Antibody mutations at a helical site on a hemerythrin-like protein

The target is a hemerythrin-like domain-containing protein from Bacillales: MSGPSLRKLEAHRSIHHGAFVEAKRLTELLETLYTDGRYEHAAEVADALAEHWEKRIIAHAEAEEEGFYREKAEERKELSETIAQLKRDHDMMRTLIAEIRQRLSEQIDREVLTRFHALLHINRIHSADEEALLF

The starting binder is an antibody Fv with a heavy chain (HC) and a light chain (LC): VH: QVQLQESGPGLVKPSQTLSLTCSFSGFSLSSGFNRVGWIRQPSGKGLEWLAHIYHRGTAYYNPSLKSRLTISKDTSKNQVSLKITSVTAADTAVYFCAHGRVTELYFPYWGQGTLVTVSS VL: DIQMTQSTSSLSASVGDRVTITCRASQSIGNNLNWYQQKPGKAVKLLIYYASNLASGVPSRFSGSGSGTDYTLTISSLQQEDFATYFCQQSDPDTTTFGQGTKLEIK

Here is the predicted structure of the unmutated complex.
Amino acid sequence: MSGPSLRKLEAHRSIHHGAFVEAKRLTELLETLYTDGRYEHAAEVADALAEHWEKRIIAHAEAEEEGFYREKAEERKELSETIAQLKRDHDMMRTLIAEIRQRLSEQIDREVLTRFHALLHINRIHSADEEALLF
Amino acid sequence: QVQLQESGPGLVKPSQTLSLTCSFSGFSLSSGFNRVGWIRQPSGKGLEWLAHIYHRGTAYYNPSLKSRLTISKDTSKNQVSLKITSVTAADTAVYFCAHGRVTELYFPYWGQGTLVTVSS
Amino acid sequence: DIQMTQSTSSLSASVGDRVTITCRASQSIGNNLNWYQQKPGKAVKLLIYYASNLASGVPSRFSGSGSGTDYTLTISSLQQEDFATYFCQQSDPDTTTFGQGTKLEIK
Repeated sequence: MSGPSLRKLEAHRSIHHGAFVEAKRLTELLETLYTDGRYEHAAEVADALAEHWEKRIIAHAEAEEEGFYREKAEERKELSETIAQLKRDHDMMRTLIAEIRQRLSEQIDREVLTRFHALLHINRIHSADEEALLF
Repeated sequence: QVQLQESGPGLVKPSQTLSLTCSFSGFSLSSGFNRVGWIRQPSGKGLEWLAHIYHRGTAYYNPSLKSRLTISKDTSKNQVSLKITSVTAADTAVYFCAHGRVTELYFPYWGQGTLVTVSS
Repeated sequence: DIQMTQSTSSLSASVGDRVTITCRASQSIGNNLNWYQQKPGKAVKLLIYYASNLASGVPSRFSGSGSGTDYTLTISSLQQEDFATYFCQQSDPDTTTFGQGTKLEIK
């Protein structure tokens, strides 16, 4: 995920949009299954959705912290506070994913779904702020 | 590249248990995104879905056959197995395994199939 | 238990013809309808998913339409390689059923 594509606004937006759309679709399927009482199938979808967050979204966030954010802070010292706030968003997402994994190790419940919805909202706001403020 | 290959006994006697194995590559059931299914086709007839299985072991079966079917997985060997008990001539068919994703209610990748004949 | 009916079991056509294959569900299935192609000795190939989406690598002469209970697969200009058997499949999260198939033969 790191490299030239992280430094161009349109490529950055495309990465964010693709990952978000997939997460939203999986969350919608999860809601349907859970509401219909299909808890074993819902747990399968929740496992896949957690994997999506870990491998596609959080790994992207880590690449940003190791490269893009550090470079921006060095180029423009006035962005240091903004970058710290963007890193905080990543920390919130990591925390929610860890809580999801802990709950899924026992059984799926509404608290898993609530956390997936929170991840969608945090990610949307974070991506909009990153795109508006760092480019 | 996703590839699937079925293996089975070729010939099974009536009343015995038919055991089939799907060996695959290009994906793993250690990922929650993947599922594997079994479909069969009697000679000159249509396709009949039998079962599918997900990463955590959740399985679904064709209701008309459920009492005779067992699907299982061996994640470390990249294999999925199907057992059909109490076979009859009606179970003579080509058996396919197929791959799809948890979000896909269809199967984009299929094996070539293996013929099983139930005969005395 | 959802039944899928392909009322035509066999259809004869010539290269260049426009061909339409139909499929009916016993109850509404929304867009959860897929189309497959099978040739003798070959692996089954996905053509259309969710009623109208063309699968990767499938020629644009194939298209799907329909909703509710009635669905069609259309081949706009039949090619030599399109002679095959075509199956519809309903997909429900828990179960899957296929139509009986429509064999497309050389006229």

Numbering runs sequentially along each chain, without a standard antibody scheme. All structures here are computed, and every outcome is a prediction drawn from scoring a modeled interface, not a measurement.

The site is mostly helical and strongly acidic. Target E22, E40, E44, D47 and E51 lie around a nonpolar surface that includes L26, L33, V45 and A48, with H41, H52 and the loop residue R38 alongside. The antibody's CDR-H1 loop meets target E51, CDR-H2 gathers around E44, CDR-H3 spans E22 to V45, and CDR-L3 sits by R38 and H41. Each mutant is compared with the parent sequence, meaning the best design so far.

The first mutation is HC Y54L in CDR-H2. The tyrosine rests against target H41 and E44 and hydrogen bonds to H41. Predicted affinity decreases, and the parent sequence is kept. The mutant has no reliable modeled placement, so its contacts cannot be read. Leucine is hydrophobic but lacks both the flat ring and the hydroxyl, and probably fits this polar surface less well.

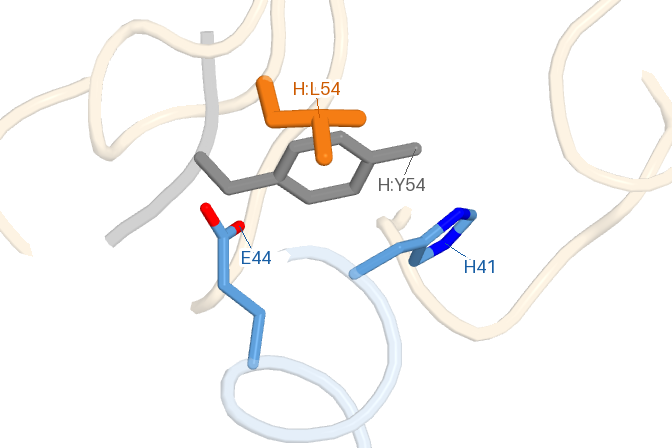
HC Y54L is shown beside target H41 and E44, with the old side chain gray, the new one orange and target residues blue, as in all the close-ups. Only one of the repeated predictions is pictured each time, with dashes for its possible hydrogen bonds; only those that persist from model to model count as bonds in the text.

LC P93W changes a CDR-L3 proline that touches target L33 and H41. This mutant is superior by the score and becomes the parent sequence. The tryptophan lies against target L29 and H41, and HC Y60 gains a hydrogen bond to H41. A large indole ring can cover a leucine and a histidine together, which likely suits this partly nonpolar patch better than the compact proline.

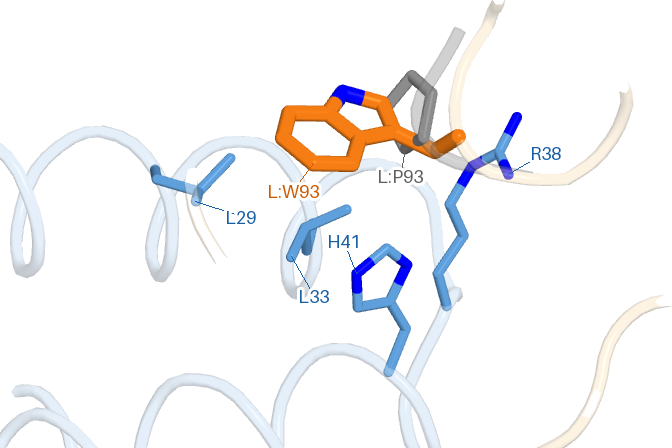
LC P93W is shown with target L29, L33, R38 and H41.

The next mutant combines HC R56G and HC R101E. In CDR-H2, R56 lies along target A43, E44 and D47, forming a salt bridge to D47 and a backbone hydrogen bond to E44. In CDR-H3, R101 pairs with target E22. Predicted affinity decreases sharply, and neither mutation is kept. No dependable pose emerges. Removing two positive charges and adding a negative one is plausibly costly at an acidic site, though the two mutations cannot be weighed separately.

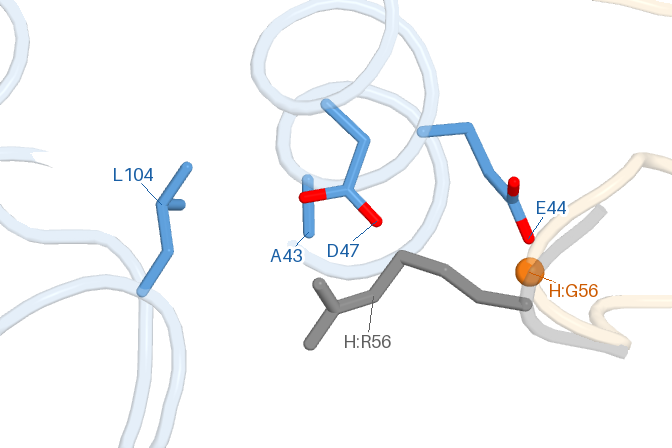
HC R56G is shown with target A43, E44, D47 and L104, with the mutant laid onto the parent's pose.

HC G32N adds a side chain in CDR-H1, where the glycine backbone hydrogen bonds to target E51. The result is far inferior by the score, so glycine stays. The antibody's position becomes uncertain. Glycine fits tight spaces and allows backbone angles that other residues resist, and either property may help this loop approach E51.

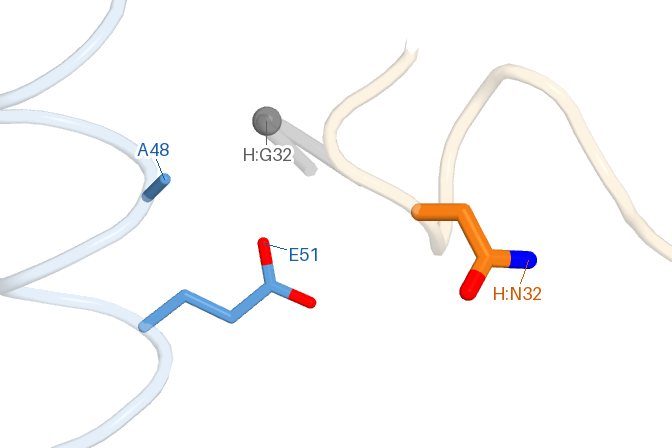
HC G32N is overlaid on the parent's pose near target A48 and E51.

In CDR-H3, HC T103V replaces a threonine that contacts target L26 and L29. Predicted affinity decreases, and the mutation is dropped. Valine touches the same two leucines, while HC F33 loses its contact with target L26. Exchanging a hydroxyl for a methyl might seem attractive beside leucines, but the result suggests that this position prefers some polarity, or that valine disturbs the neighboring packing.

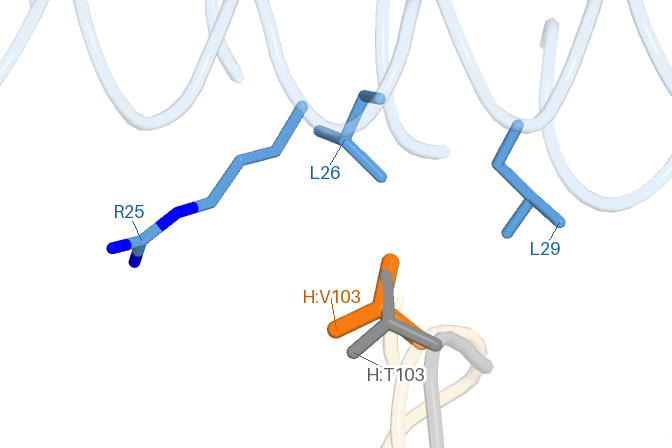
HC T103V is shown with target R25, L26 and L29.

HC S31R alters the CDR-H1 serine that hydrogen bonds to target E51. There is a large decrease in predicted affinity, and serine is retained. The model offers no trustworthy pose to inspect. Arginine complements glutamate in charge, but it may be too long for a spot where a short hydroxyl already reaches its partner.

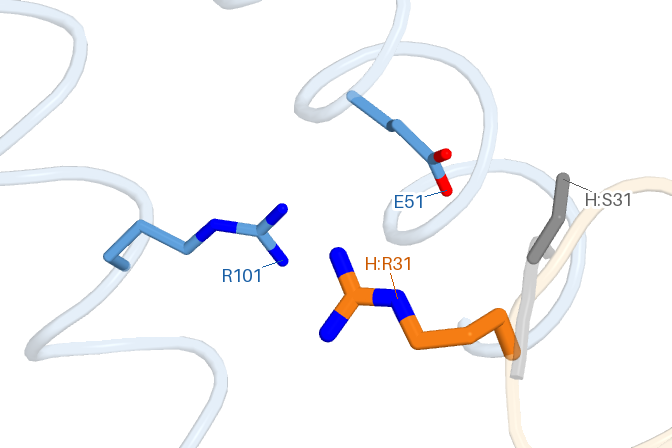
HC S31R is shown with E51 and R101 of the target.

LC G30L and LC W93P come together. G30, in CDR-L1, has no consistent target contact, while W93 lies against target L29 and H41. By the score, the pair is far inferior and is not carried forward. The modeled antibody adopts a different pose, with LC L30 against target T27, E28 and H117, and LC P93 against H121, R124 and I125. Losing tryptophan probably contributes, given the earlier single mutation, but the leucine's share is unknown.

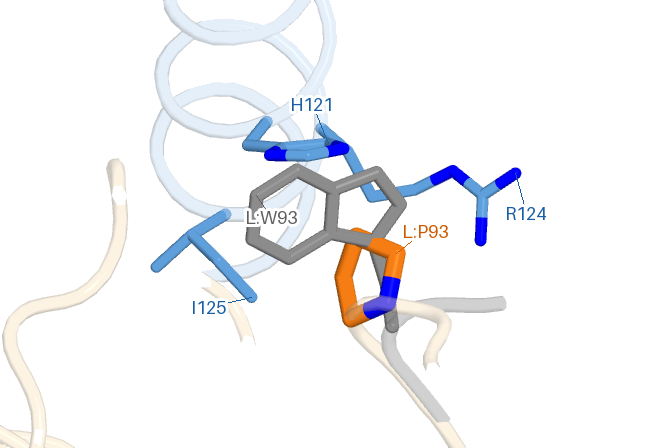
LC W93P is shown near target H121, R124 and I125, with the parent binder laid onto the mutant's pose.

HC T103E returns to the threonine beside target L26 and L29. Predicted affinity increases, and E103 joins LC W93 in the parent sequence. The glutamate touches only L26, and HC H55 stops packing against target D47, so the contacts do not explain the gain. One possibility is a general attraction to nearby target R25, although no salt bridge is modeled.

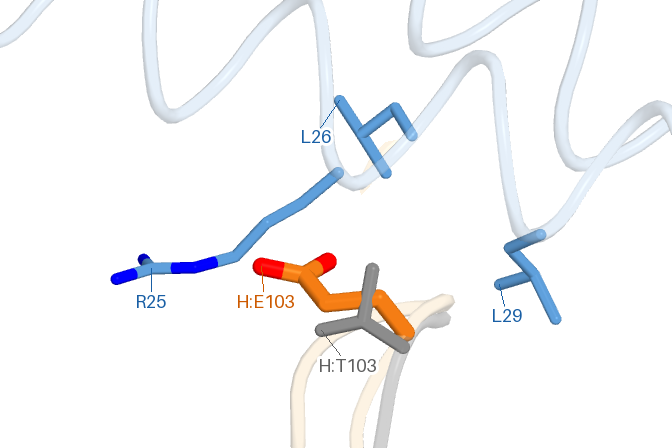
HC T103E is shown with target R25, L26 and L29.

LC D92Q neutralizes a CDR-L3 aspartate that only grazes target R38. Predicted affinity is essentially unchanged, so the parent sequence stands. Glutamine is just as peripheral. Elsewhere, hydrogen bonds around target H41 rearrange, and contact with target L29 passes from LC W93 to HC E103. These shifts may offset one another, and the charge at LC 92 appears to matter little in this background.

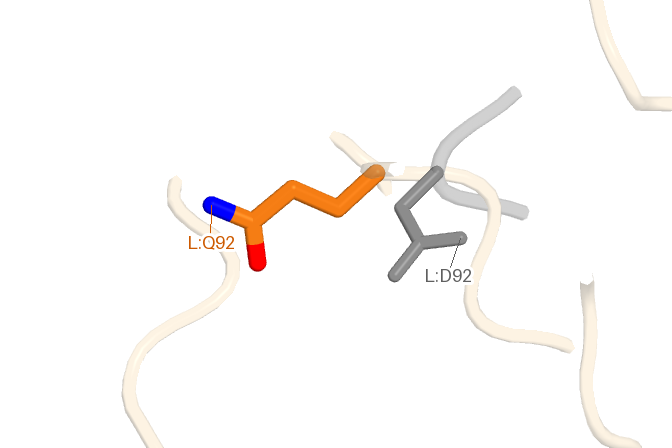
LC D92Q is shown with no target residue close enough to draw.

HC H55Y enlarges a CDR-H2 histidine that hydrogen bonds to target D47 and, through its backbone, to E44. The mutant is markedly inferior by the score and is set aside. It cannot be placed on the target with confidence. Because the loop backbone runs close to the helix here, there may be too little room for the longer ring.

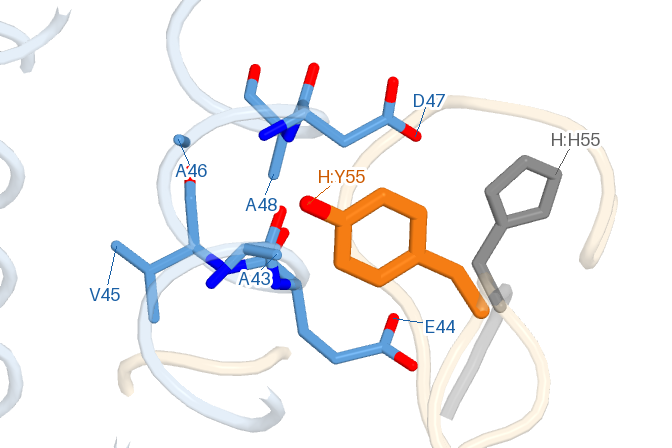
HC H55Y is overlaid on the parent's pose beside target residues A43 through A48.

HC T58H is paired with HC E103D. T58, in CDR-H2, touches target E44 and hydrogen bonds to it through both side chain and backbone, while E103 rests on target L26. Predicted affinity increases, and both mutations enter the parent sequence. HC H58 keeps a hydrogen bond to E44 and leans on target E40. HC D103 still touches L26 and forms a salt bridge with target R25, though it also approaches the like-charged E22.

The surroundings adjust too. HC Y60 moves its hydrogen bond from target H41 to E40, LC D92 gains a backbone bond to target R38, and LC W93 reaches target L33, while HC G57 loses its backbone bond to E44. The shorter acid may be better placed to meet R25, but neither mutation can be credited alone.

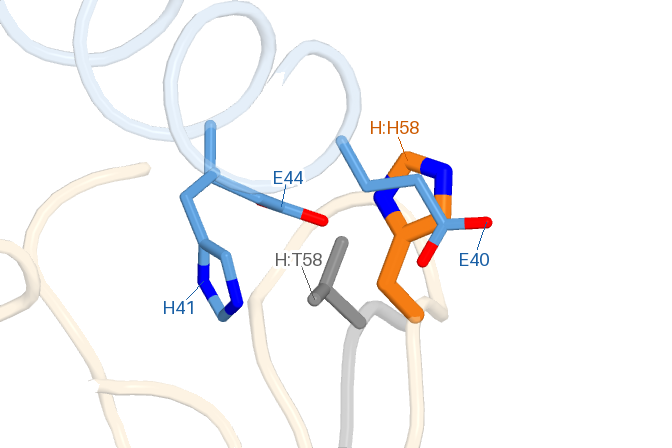
HC T58H is shown with target E40, H41 and E44.

HC R35S shortens a CDR-H1 arginine that makes no persistent contact with the target. Predicted affinity decreases steeply, and arginine remains. Serine makes no such contact either, yet HC Y60 loses its contacts with target E40 and H41, and LC W93 leaves target R38. New contacts from HC H58 to target E44 and HC V102 to H41 evidently do not compensate. The arginine may support the binding loops or supply useful positive charge from a distance.

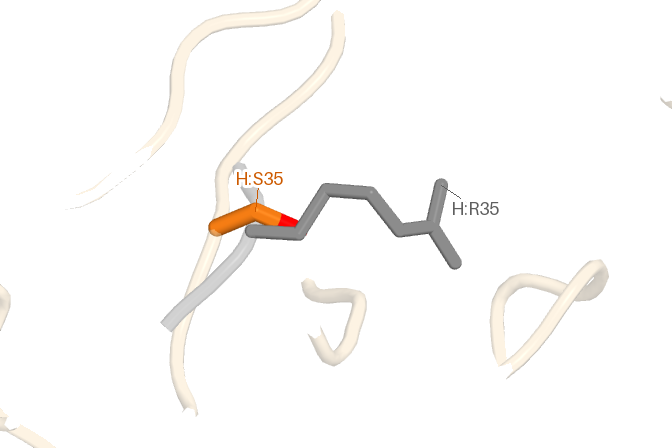
HC R35S is shown with no target residue near enough to draw.

Another mutant carries HC F33L and HC H58T. F33, in CDR-H1, nestles among target L26, A48, E51 and H52, while H58 touches target E40 and bonds to E44. It is inferior by the score, leaving the parent sequence in place. Leucine reaches only A48 and E51. Threonine regains its close contacts with E44, but HC Y60 loses its bond to E40. Reduced coverage by the smaller leucine is a likely factor, though the reversion at HC 58 could also contribute.

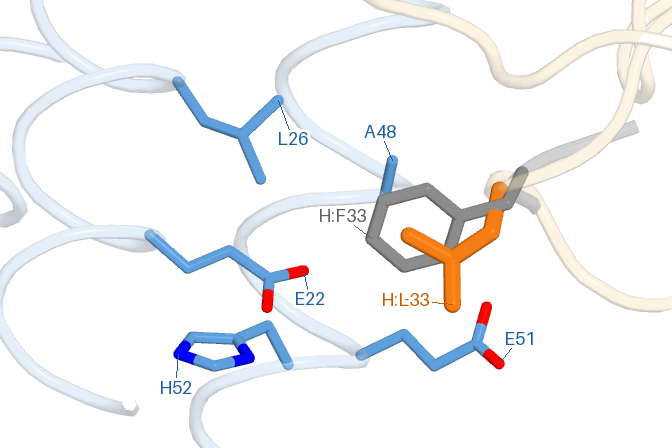
HC F33L is shown with target E22, L26, A48, E51 and H52.

HC H58T is next combined with HC D103G. The histidine contacts target E40 and E44, and the aspartate pairs with target R25 and touches L26. The decrease in predicted affinity is large, and both mutations are discarded. Threonine again engages E40 and E44, but glycine offers only a backbone hydrogen bond to R25. HC F33 also loses target L26, and HC R56 and Y60 lose their bonds to target L104 and E40, respectively. A missing salt bridge and a looser CDR-H3 could account for this, although glycine is not tested alone.

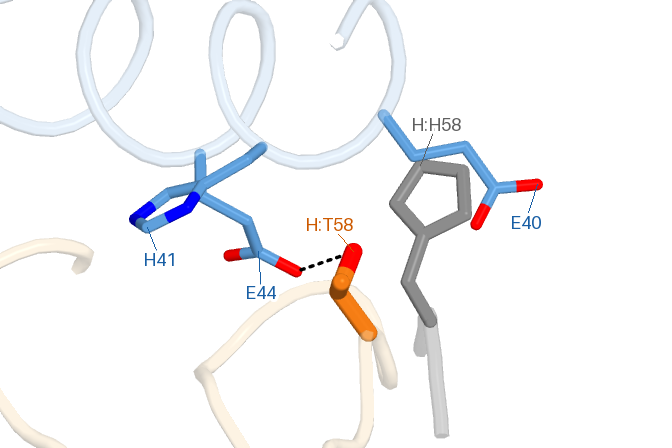
HC H58T is shown with target E40, H41 and E44.

LC T96S trims a methyl group from a CDR-L3 residue with no regular target contact. The mutant is about level by the score, and threonine is kept. Serine also stays off the target. LC D92 trades its backbone bond to target R38 for a salt bridge, and LC D94 loses a hydrogen bond to target H41. The methyl group seems to contribute little.

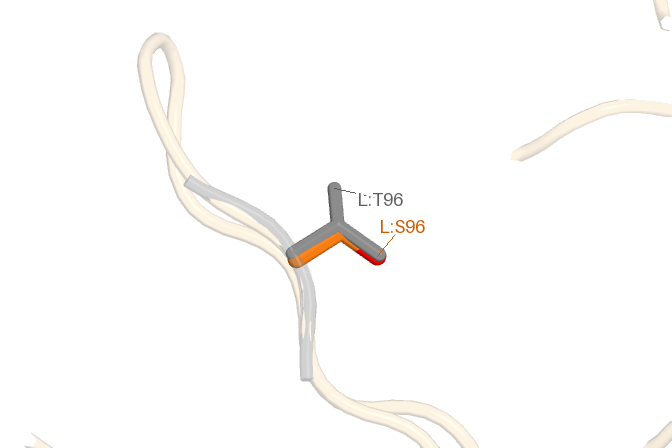
LC T96S is shown without target residues, as none is close enough to draw.

HC R56N replaces the arginine that lies along target A43, E44 and D47, bridges to D47, and hydrogen bonds to E44 and the backbone of L104. Predicted affinity decreases greatly, so the parent sequence holds. No convincing pose is found. This single mutation shows that the position matters in its own right, probably because a short, neutral amide supplies neither the reach nor the charge.

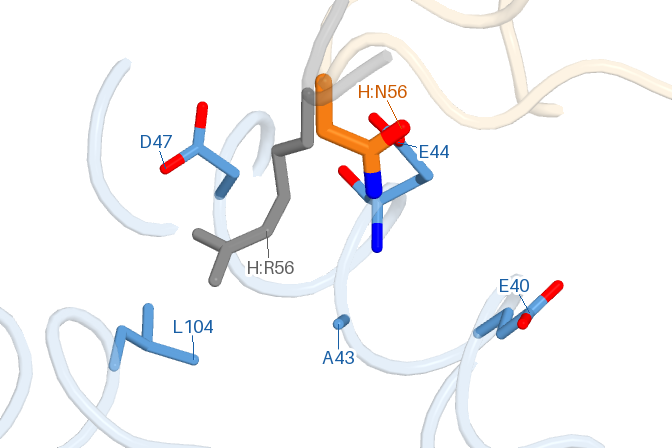
HC R56N is overlaid on the parent's pose with target E40, A43, E44, D47 and L104.

HC F33Q and HC R56K change the ring that sits among target L26, A48, E51 and H52 and the arginine that links target D47 and L104. This mutant is far inferior by the score and is not kept. Glutamine touches only A48. Lysine retains contact with target A43 and E44 but loses both the D47 salt bridge and the L104 bond. Positive charge alone apparently does not reproduce arginine's branched hydrogen-bonding tip, though the loss of aromatic packing may matter as much.

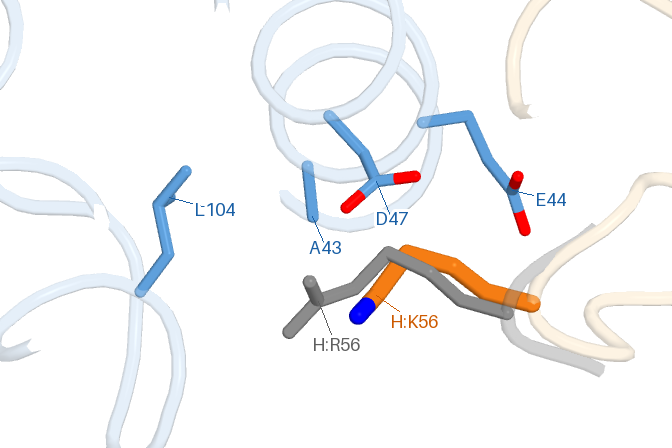
HC R56K is shown with target A43, E44, D47 and L104.

The best design overall differs from the start by LC P93W, HC T58H and HC T103D. It is far superior to the start by the score, and its interface is modeled with confidence.

Its sequence is: VH: QVQLQESGPGLVKPSQTLSLTCSFSGFSLSSGFNRVGWIRQPSGKGLEWLAHIYHRGHAYYNPSLKSRLTISKDTSKNQVSLKITSVTAADTAVYFCAHGRVDELYFPYWGQGTLVTVSS VL: DIQMTQSTSSLSASVGDRVTITCRASQSIGNNLNWYQQKPGKAVKLLIYYASNLASGVPSRFSGSGSGTDYTLTISSLQQEDFATYFCQQSDWDTTTFGQGTKLEIK

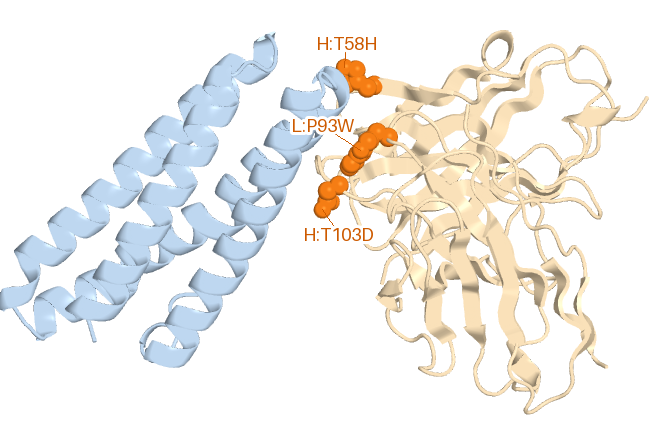
The whole final complex is shown with the target pale blue, the binder pale orange and the side chains that differ from the start as orange spheres.

The predictions favor a binder that meets this acidic site with precisely placed polar groups and covers its nonpolar patches with aromatic rings. Around target E44 and D47, that means arginine at HC 56, flanked by tyrosine at HC 54 and histidine at HC 55. Near target E51, they favor the small HC S31 and G32, beside a phenylalanine at HC 33 that spans target L26 to H52. Tryptophan at LC 93 covers target L29, L33, R38 and H41. HC 103, near target R25, does best with an acid, and the top design pairs aspartate there with histidine at HC 58. It also retains salt bridges from HC R101 to target E22 and from LC D94 to target R38, neither tested in isolation.

The predictions disfavor enlarging HC 31, 32 or 55, putting leucine at HC 54 or valine at HC 103, and replacing HC R56. Mutants lacking the ring at HC 33 also fare poorly, though always alongside another mutation. They favor keeping HC R35 as well, even though it makes no steady contact with the target.